# Mutating a helical minibinder against MoaD

The target is MoaD, a small bacterial sulfur carrier in molybdenum cofactor biosynthesis. The sequence used here may be one domain of the full protein.

Target sequence: MSVIVRIPTALRKITADQDRVPADGASLSQCIASLETSYPGLKERLCDEAGEIRRFVNVYVNGEDVRFLQGLATPLNDGDEVSIVPAVAGGRTAWP

Starting binder, 83 residues: PSEDDVFDRLVERVLRRVRDELSEDELDDLEFAMHGYFEYNPRRHRRFRRAARRNGGNVDRVFEELSDDIDDFLREFRRELRR

The two are predicted to dock like this:
Amino acid sequence: MSVIVRIPTALRKITADQDRVPADGASLSQCIASLETSYPGLKERLCDEAGEIRRFVNVYVNGEDVRFLQGLATPLNDGDEVSIVPAVAGGRTAWP
Amino acid sequence: PSEDDVFDRLVERVLRRVRDELSEDELDDLEFAMHGYFEYNPRRHRRFRRAARRNGGNVDRVFEELSDDIDDFLREFRRELRR
Repeated sequence: MSVIVRIPTALRKITADQDRVPADGASLSQCIASLETSYPGLKERLCDEAGEIRRFVNVYVNGEDVRFLQGLATPLNDGDEVSIVPAVAGGRTAWP
Repeated sequence: PSEDDVFDRLVERVLRRVRDELSEDELDDLEFAMHGYFEYNPRRHRRFRRAARRNGGNVDRVFEELSDDIDDFLREFRRELRR
């Protein structure tokens, strides 16, 4: 599965200032592994040592928070958009 | 310096203030959370841009000008760490 990943400003030093990068994977976890291969250091900024999505990181697939889907096991389809967003306000999706 | 450069230096300045209170993991989380706090709220983002322009990239002055926002951020961040 080929997807587009939206990269927040905080991580763009790792992606050479790209705000959108391609990635591959049948699931979000595979997508993150693909991102790590292309941009070493990304996985540790998204996941903790136990492999779970960090508390201050929100991940959306086509605008839906994966915490309300299947988390890292969320399946991905060709053309899906994965967004990585900082989550200071308790991980909520409603930013002003 | 660019606004992104000024913000990176502001993050480092905040990290220096709290580094002996937080673990390495928590310091990494703080950096990402601070980007969220200032970039994803239009009013806070505008205040940062104004402070950066007004002070010519002098990070200590930017830090002083935004001290209320930074104190609020740290309070929210610490609250989230304890959840």

The site on MoaD has a nonpolar center that includes Ala10, Leu11, Phe56, Val57, Val85 and Pro86. Around it lie the charged Glu44, Arg45, Arg54 and Arg55, and a C-terminal loop bearing Val88 and Trp95. The starting binder meets this surface mainly with helices 2 and 4.

Nothing here has been measured: all structures and effects on binding are computed predictions. Each variant is made from, and compared with, the parent sequence, meaning the best design up to that point.

## D28Y and Y40I

Q: What happens when binder helix 2 gains a tyrosine through D28Y and loses one through Y40I?

A: Predicted binding is about the same, and the parent sequence stays. Binder Asp28 only grazes MoaD's Arg45, whereas Tyr28 lies against target Glu44, Arg45 and Arg54 and hydrogen-bonds to Glu44. The binder's smaller Ile40 gives up most of the tyrosine's packing on target Val85, Pro86 and Trp95. The gain and loss may cancel.

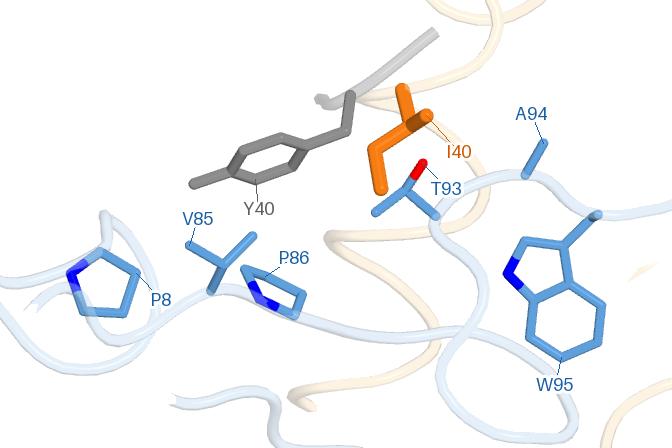
Y40I, with the old side chain gray, the new one orange and target residues, including Val85, Pro86 and Trp95, blue. Each close-up shows one of several predicted models, with close polar atoms joined by dashes; the text follows the consensus of the predictions, so the two can differ.

## D8W, D28E and Y40V

Q: How does D8W in helix 1 fare alongside D28E and Y40V in helix 2?

A: The combination is expected to hurt. Binder Trp8 cannot keep the aspartate's salt bridge to target Lys13, and binder Val40 trades the tyrosine's broad packing for contact with target Val88. Binder Glu28 reaches MoaD's Arg54 but also sits near its like-charged Glu44. New polar contacts apparently do not repay the losses.

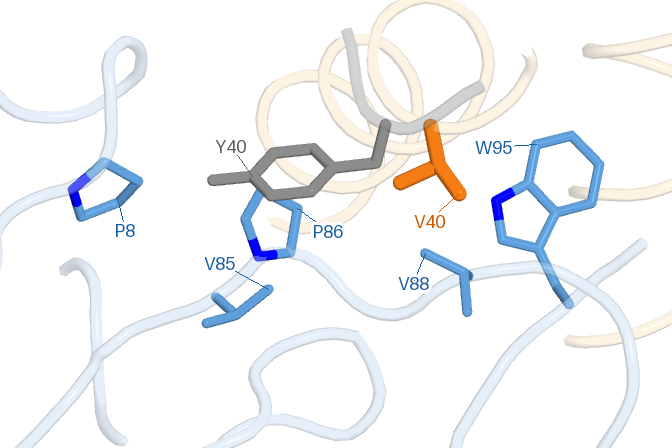
Y40V beside target Val85, Pro86, Val88 and Trp95.

## E31H, G36L and E80Y

Q: What comes of E31H and G36L in helix 2, with E80Y in helix 4?

A: They are expected to hurt badly, and the binder can no longer be placed reliably. In the parent sequence, Glu80 rests on target Phe56 and makes a backbone hydrogen bond with target Arg55, while Glu31 and Gly36 hardly touch MoaD. Leucine may not fit where glycine sits, though no mutation can be singled out.

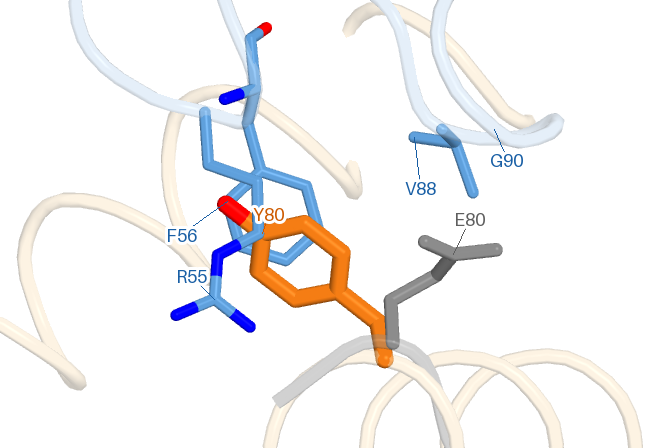
E80Y laid onto the parent's pose, near target Arg55 and Phe56.

## D29W and Y40M

Q: How does helix 2 respond to D29W and Y40M?

A: This pair is expected to hurt greatly, leaving no dependable model of the complex. Binder Asp29 normally pairs with target Arg54 and lies against target Phe56. Tryptophan removes that charge and adds bulk, while methionine removes the ring at binder position 40, so two separate footholds may be disturbed.

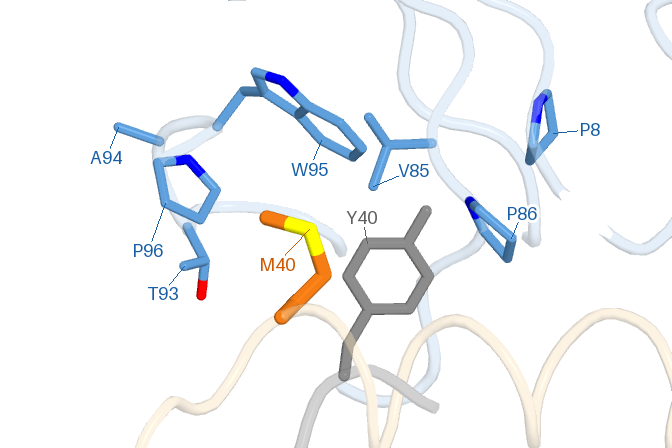
Y40M with target Val85, Pro86 and Trp95.

## D8W, D25A and Y37Q

Q: What if D8W is combined with D25A and Y37Q in helix 2?

A: These mutations are expected to hurt. Binder Trp8 settles against target Ala10 and Lys13, and binder Gln37 against target Val88. However, the two replaced aspartates take with them salt bridges to MoaD's Lys13 and Arg54, and the added packing seems insufficient compensation.

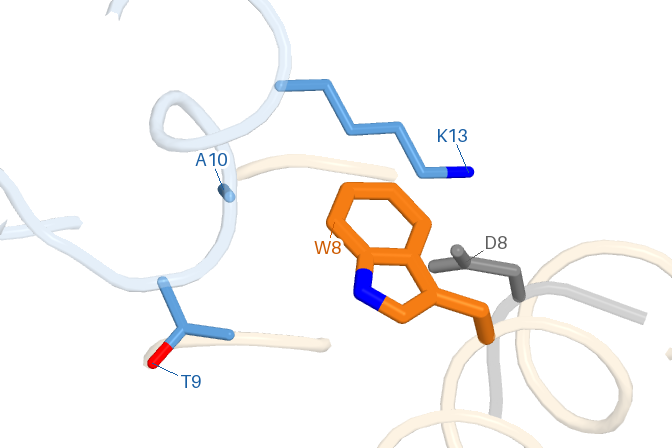
D8W next to target Thr9, Ala10 and Lys13.

## D25S, F32L and N41D

Q: What is the effect of D25S and F32L in helix 2, plus N41D in the following loop?

A: Together they are expected to help, and this variant becomes the parent sequence. The contacts do not readily explain why. Binder Phe32 spreads across the nonpolar center, whereas Leu32 meets only target Arg45 and Pro86. Binder Ser25 loses the salt bridge to target Arg54, and position 41 has no lasting contact either way. Elsewhere, binder Glu39 gains a hydrogen bond to target Thr9, but that also appears in variants that fare worse.

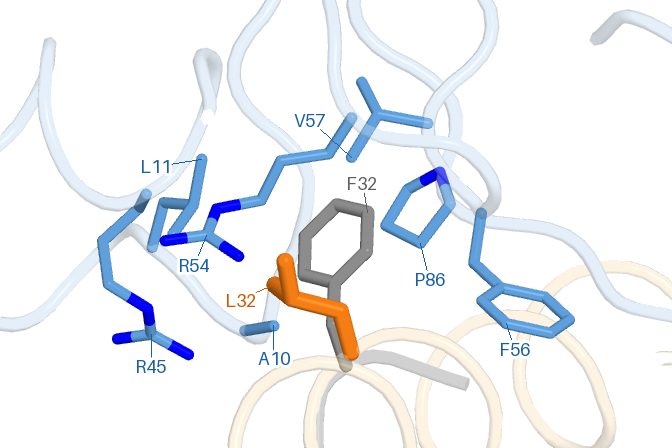
F32L among target Leu11, Arg45, Phe56 and Pro86.

## L32A, A33N and E76P

Q: Where do L32A and A33N in helix 2, with E76P in helix 4, take the design?

A: The set is expected to hurt severely, and no trustworthy pose emerges. Alanine shortens the binder's reach toward target Pro86, and asparagine puts a polar group where binder Ala33 meets target Phe56. Proline, which lacks a backbone amide hydrogen, may also disrupt helix 4 where it touches target Val88.

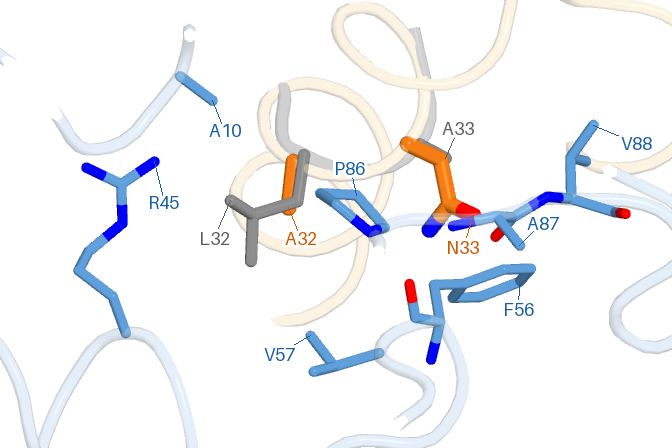
L32A and A33N laid onto the parent's pose, by target Phe56 and Pro86.

## L32M and D68R

Q: What do L32M in helix 2 and D68R in helix 4 do?

A: They are expected to help, and both are carried forward. Binder Met32 keeps leucine's contact with target Pro86 and extends to target Leu11, Phe56 and Val57; its flexible chain plausibly suits this uneven nonpolar surface. Binder Ser25 now hydrogen-bonds to target Arg54, and binder His35 gains contact with target Thr9 and Pro86. Position 68 makes no steady contact, but its charge reversal could still contribute.

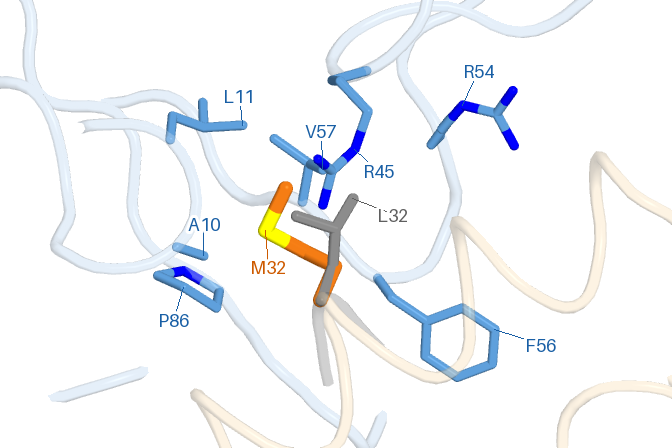
L32M with target Leu11, Phe56, Val57 and Pro86.

## D8F, E31R and A33P

Q: How do D8F in helix 1 and E31R and A33P in helix 2 play out?

A: This variant is expected to hurt binding a great deal. Binder Phe8 exchanges a salt bridge with target Lys13 for packing on that lysine and target Ala10. Binder Arg31 forfeits the glutamate's salt bridge with target Arg45. Although binder Pro33 still touches target Phe56, it may distort the main binding helix.

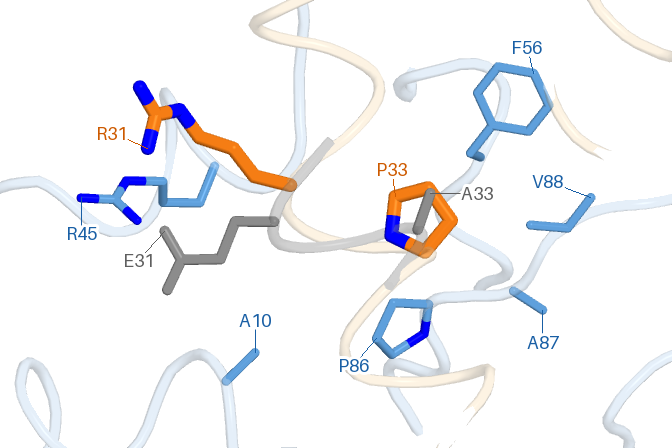
A33P and E31R near target Arg45, Phe56 and Val88.

## S25E, H35G and G36F

Q: What follows from S25E, H35G and G36F, all in helix 2?

A: They are expected to hurt sharply, with the binder's placement left uncertain. Glycine removes the histidine side chain that covers target Thr9, Ala10 and Pro86, and glutamate replaces the serine bonded to target Arg54. Binder Phe36 may also crowd MoaD's Pro86 and Ala87, which glycine only brushes.

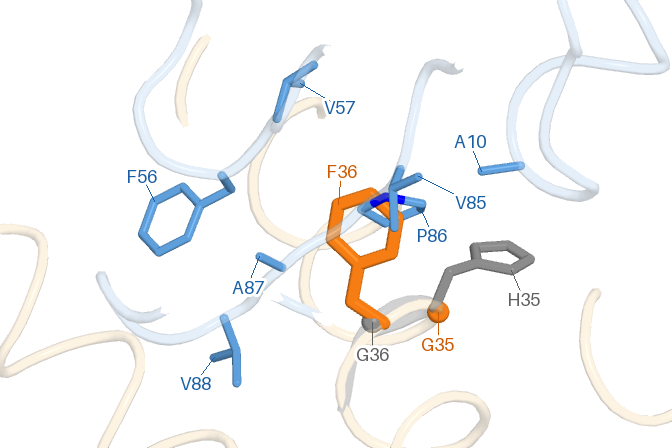
G36F and H35G laid onto the parent's pose, beside target Ala10, Pro86 and Ala87.

## A33L and F77E

Q: What do A33L in helix 2 and F77E in helix 4 change?

A: The pair is expected to hurt. In the parent sequence, Ala33 and Phe77 both touch target Phe56. Leucine maintains that contact, but glutamate leaves it for target Ala89. Replacing an aromatic neighbor of that ring with a charge is a likely cost, although the larger leucine may play a part.

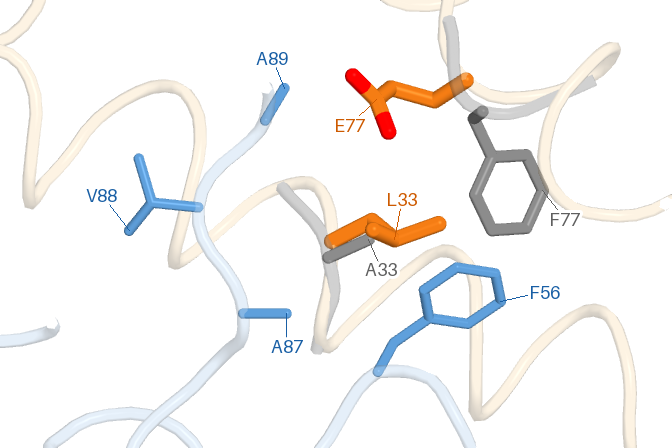
A33L and F77E around target Phe56 and Ala89.

## D28N, Y37L and L81F

Q: What about D28N and Y37L in helix 2, together with L81F in helix 4?

A: These are expected to hurt heavily. All three positions loosen their contacts: binder Asn28 with target Arg45, binder Leu37 with target Val88, and binder Phe81 with target Phe56. Binder Asp8 also loses its salt bridge to target Lys13. Removing a negative charge near MoaD's Glu44 does not appear to offset this.

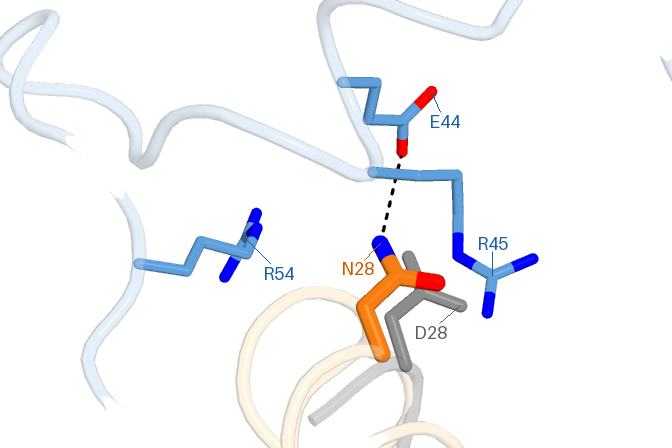
D28N facing target Glu44, Arg45 and Arg54.

## E31V, F77R and E80S

Q: How does the binder take E31V in helix 2 with F77R and E80S in helix 4?

A: The trio is expected to hurt greatly, and the modelled complex is unreliable. Valine cannot form binder Glu31's salt bridge with target Arg45. The other mutations replace two neighbors of target Phe56 with a positive charge and a short polar side chain, probably weakening the packing there.

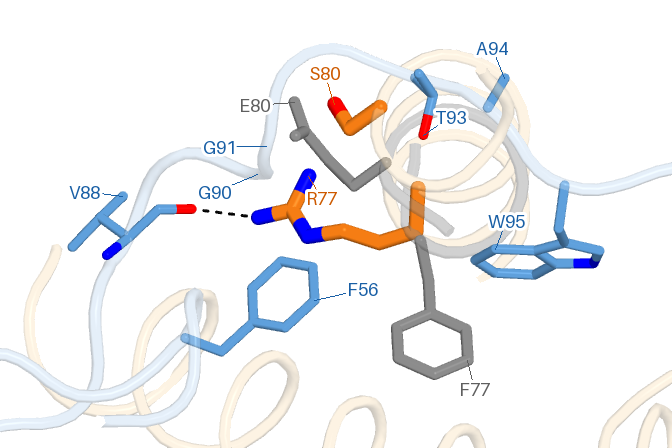
E80S and F77R with target Phe56, Val88 and Trp95.

## M32F and E76N

Q: What if M32F restores the original ring in helix 2 while E76N alters helix 4?

A: Doing so is expected to hurt. Binder Phe32 touches more of the center than methionine does, including target Pro8 and Val85, but binder His35 loses contact with target Pro86. Binder position 76 shifts from MoaD's Val88 to its Gly90. The rigid ring may fit less comfortably despite its reach, though E76N could also be responsible.

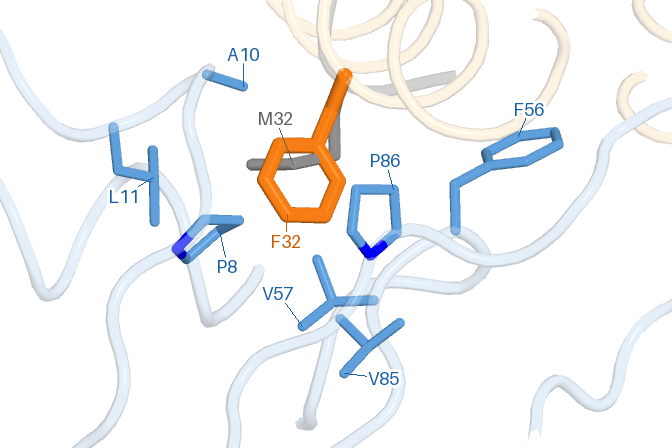
M32F among target Pro8, Leu11, Phe56, Val85 and Pro86.

## A33V, G36M and F77L

Q: How do A33V and G36M in helix 2, joined by F77L in helix 4, affect the design?

A: All three together are expected to hurt severely, and it is unclear where the binder sits. In the parent sequence, Ala33 and Phe77 rest against target Phe56, while Gly36 just skims target Pro86 and Ala87. The new side chains are all nonpolar, so shape may be the trouble: branched valine and long methionine could crowd the interface, and leucine lacks the ring that meets target Phe56. The share of each mutation cannot be separated.

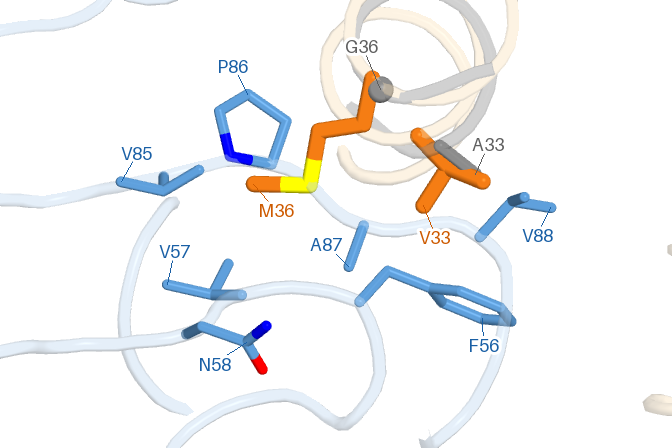
G36M and A33V laid onto the parent's pose, near target Phe56, Pro86 and Ala87.

## E24K, R44Q and E76D

Q: What results from E24K in helix 2, R44Q in helix 3 and E76D in helix 4?

A: The combination is expected to help, and all three enter the parent sequence. Binder Lys24 forms a salt bridge with target Glu44, where glutamate has no stable partner, and binder Asp28 gains one with target Arg45. Binder position 76 moves from target Val88 to Trp95, which the binder's Phe73 and Phe77 now also touch. Binder position 44 stays without steady contact. Better charge matching and packing around the tryptophan may both contribute.

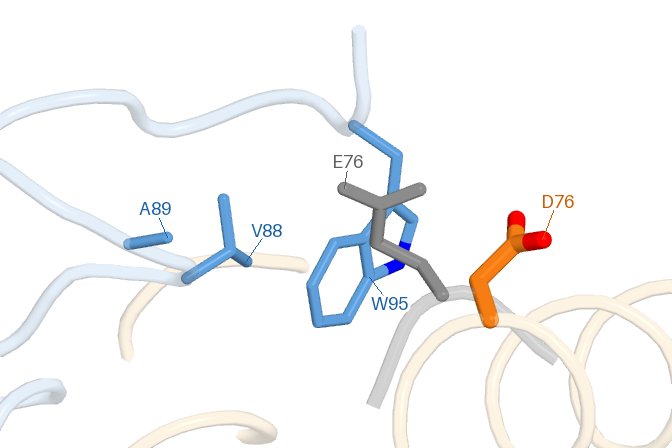
E76D near target Val88, Ala89 and Trp95.

## D28E and E80R

Q: What do D28E in helix 2 and the charge reversal E80R in helix 4 bring?

A: They are expected to hurt. Binder Glu28 switches its salt bridge from target Arg45 to Arg54 and remains near the like-charged target Glu44. Binder Arg80 retains contact with target Arg55 and Phe56 but lets go of target Ala89 and Trp95. Binder Phe77 also loses that tryptophan, suggesting a looser hold on the loop in the modelled complex.

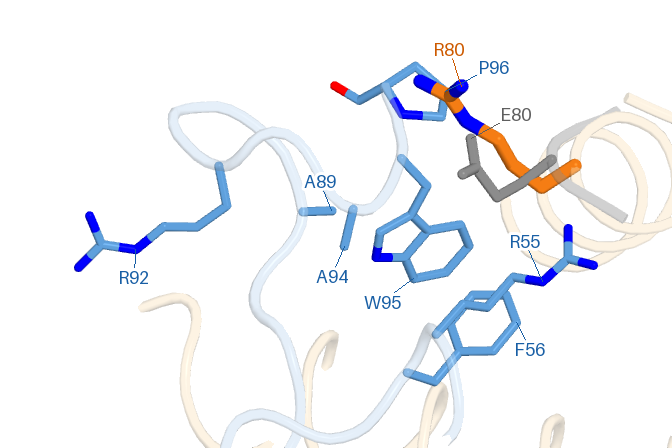
E80R beside target Arg55, Phe56, Arg92 and Trp95.

## D28G, Y40R and R83A

Q: How do D28G and Y40R in helix 2 fare with R83A at the binder's C-terminus?

A: This set is expected to hurt. Binder Gly28 loses the salt bridge and packing with target Arg45, and glycine may destabilize the helix. Binder Arg40 still lies on target Val85 and Pro86, but brings a charge to nonpolar partners. Binder Ala83 keeps the backbone hydrogen bond with target Arg55 and removes a like charge near target Arg92, seemingly too little to compensate.

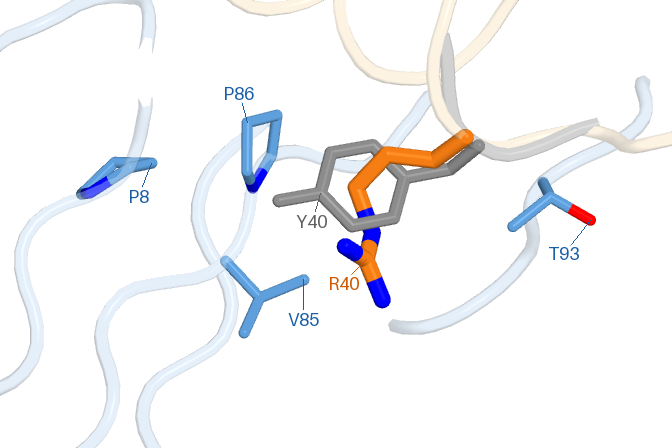
Y40R against target Val85 and Pro86.

## What MoaD wants from a binder

The best design carries E24K, D25S, F32M, N41D, R44Q, D68R and E76D. It is predicted to be a far better binder than the start, with a confidently modelled interface.

Final sequence: PSEDDVFDRLVERVLRRVRDELSKSELDDLEMAMHGYFEYDPRQHRRFRRAARRNGGNVDRVFEELSRDIDDFLRDFRRELRR

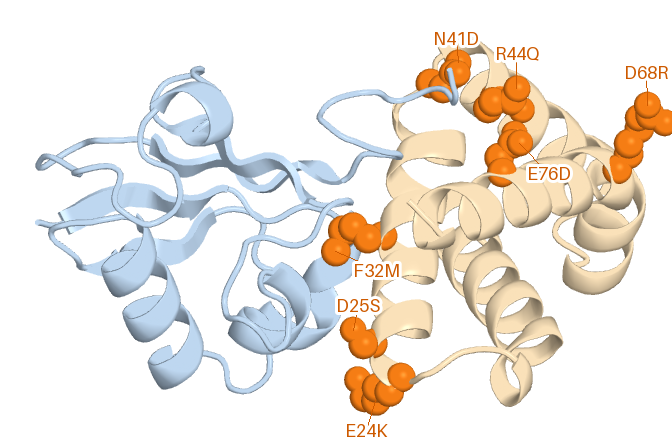
The final complex, with MoaD pale blue, the binder pale orange and side chains that differ from the start as orange spheres.

The predictions favor a nonpolar center on binder helix 2, with methionine at position 32 and His35, Tyr37 and Tyr40 covering the neighboring surface. Binder Ala33, Phe77 and Glu80 gather around target Phe56, while helix 4 also supports target Trp95 with aromatic rings.

At the rim, they favor complementary polar groups: binder Lys24 for target Glu44, binder Asp28 and Glu31 for target Arg45, and binder Ser25 and Asp29 for target Arg54.

They disfavor variants with prolines in the contacting helices, larger residues in place of binder Gly36, or a charge in place of binder Phe77. Because the mutations come in groups, each of these preferences is an inference, and more contacts alone do not guarantee better predicted binding.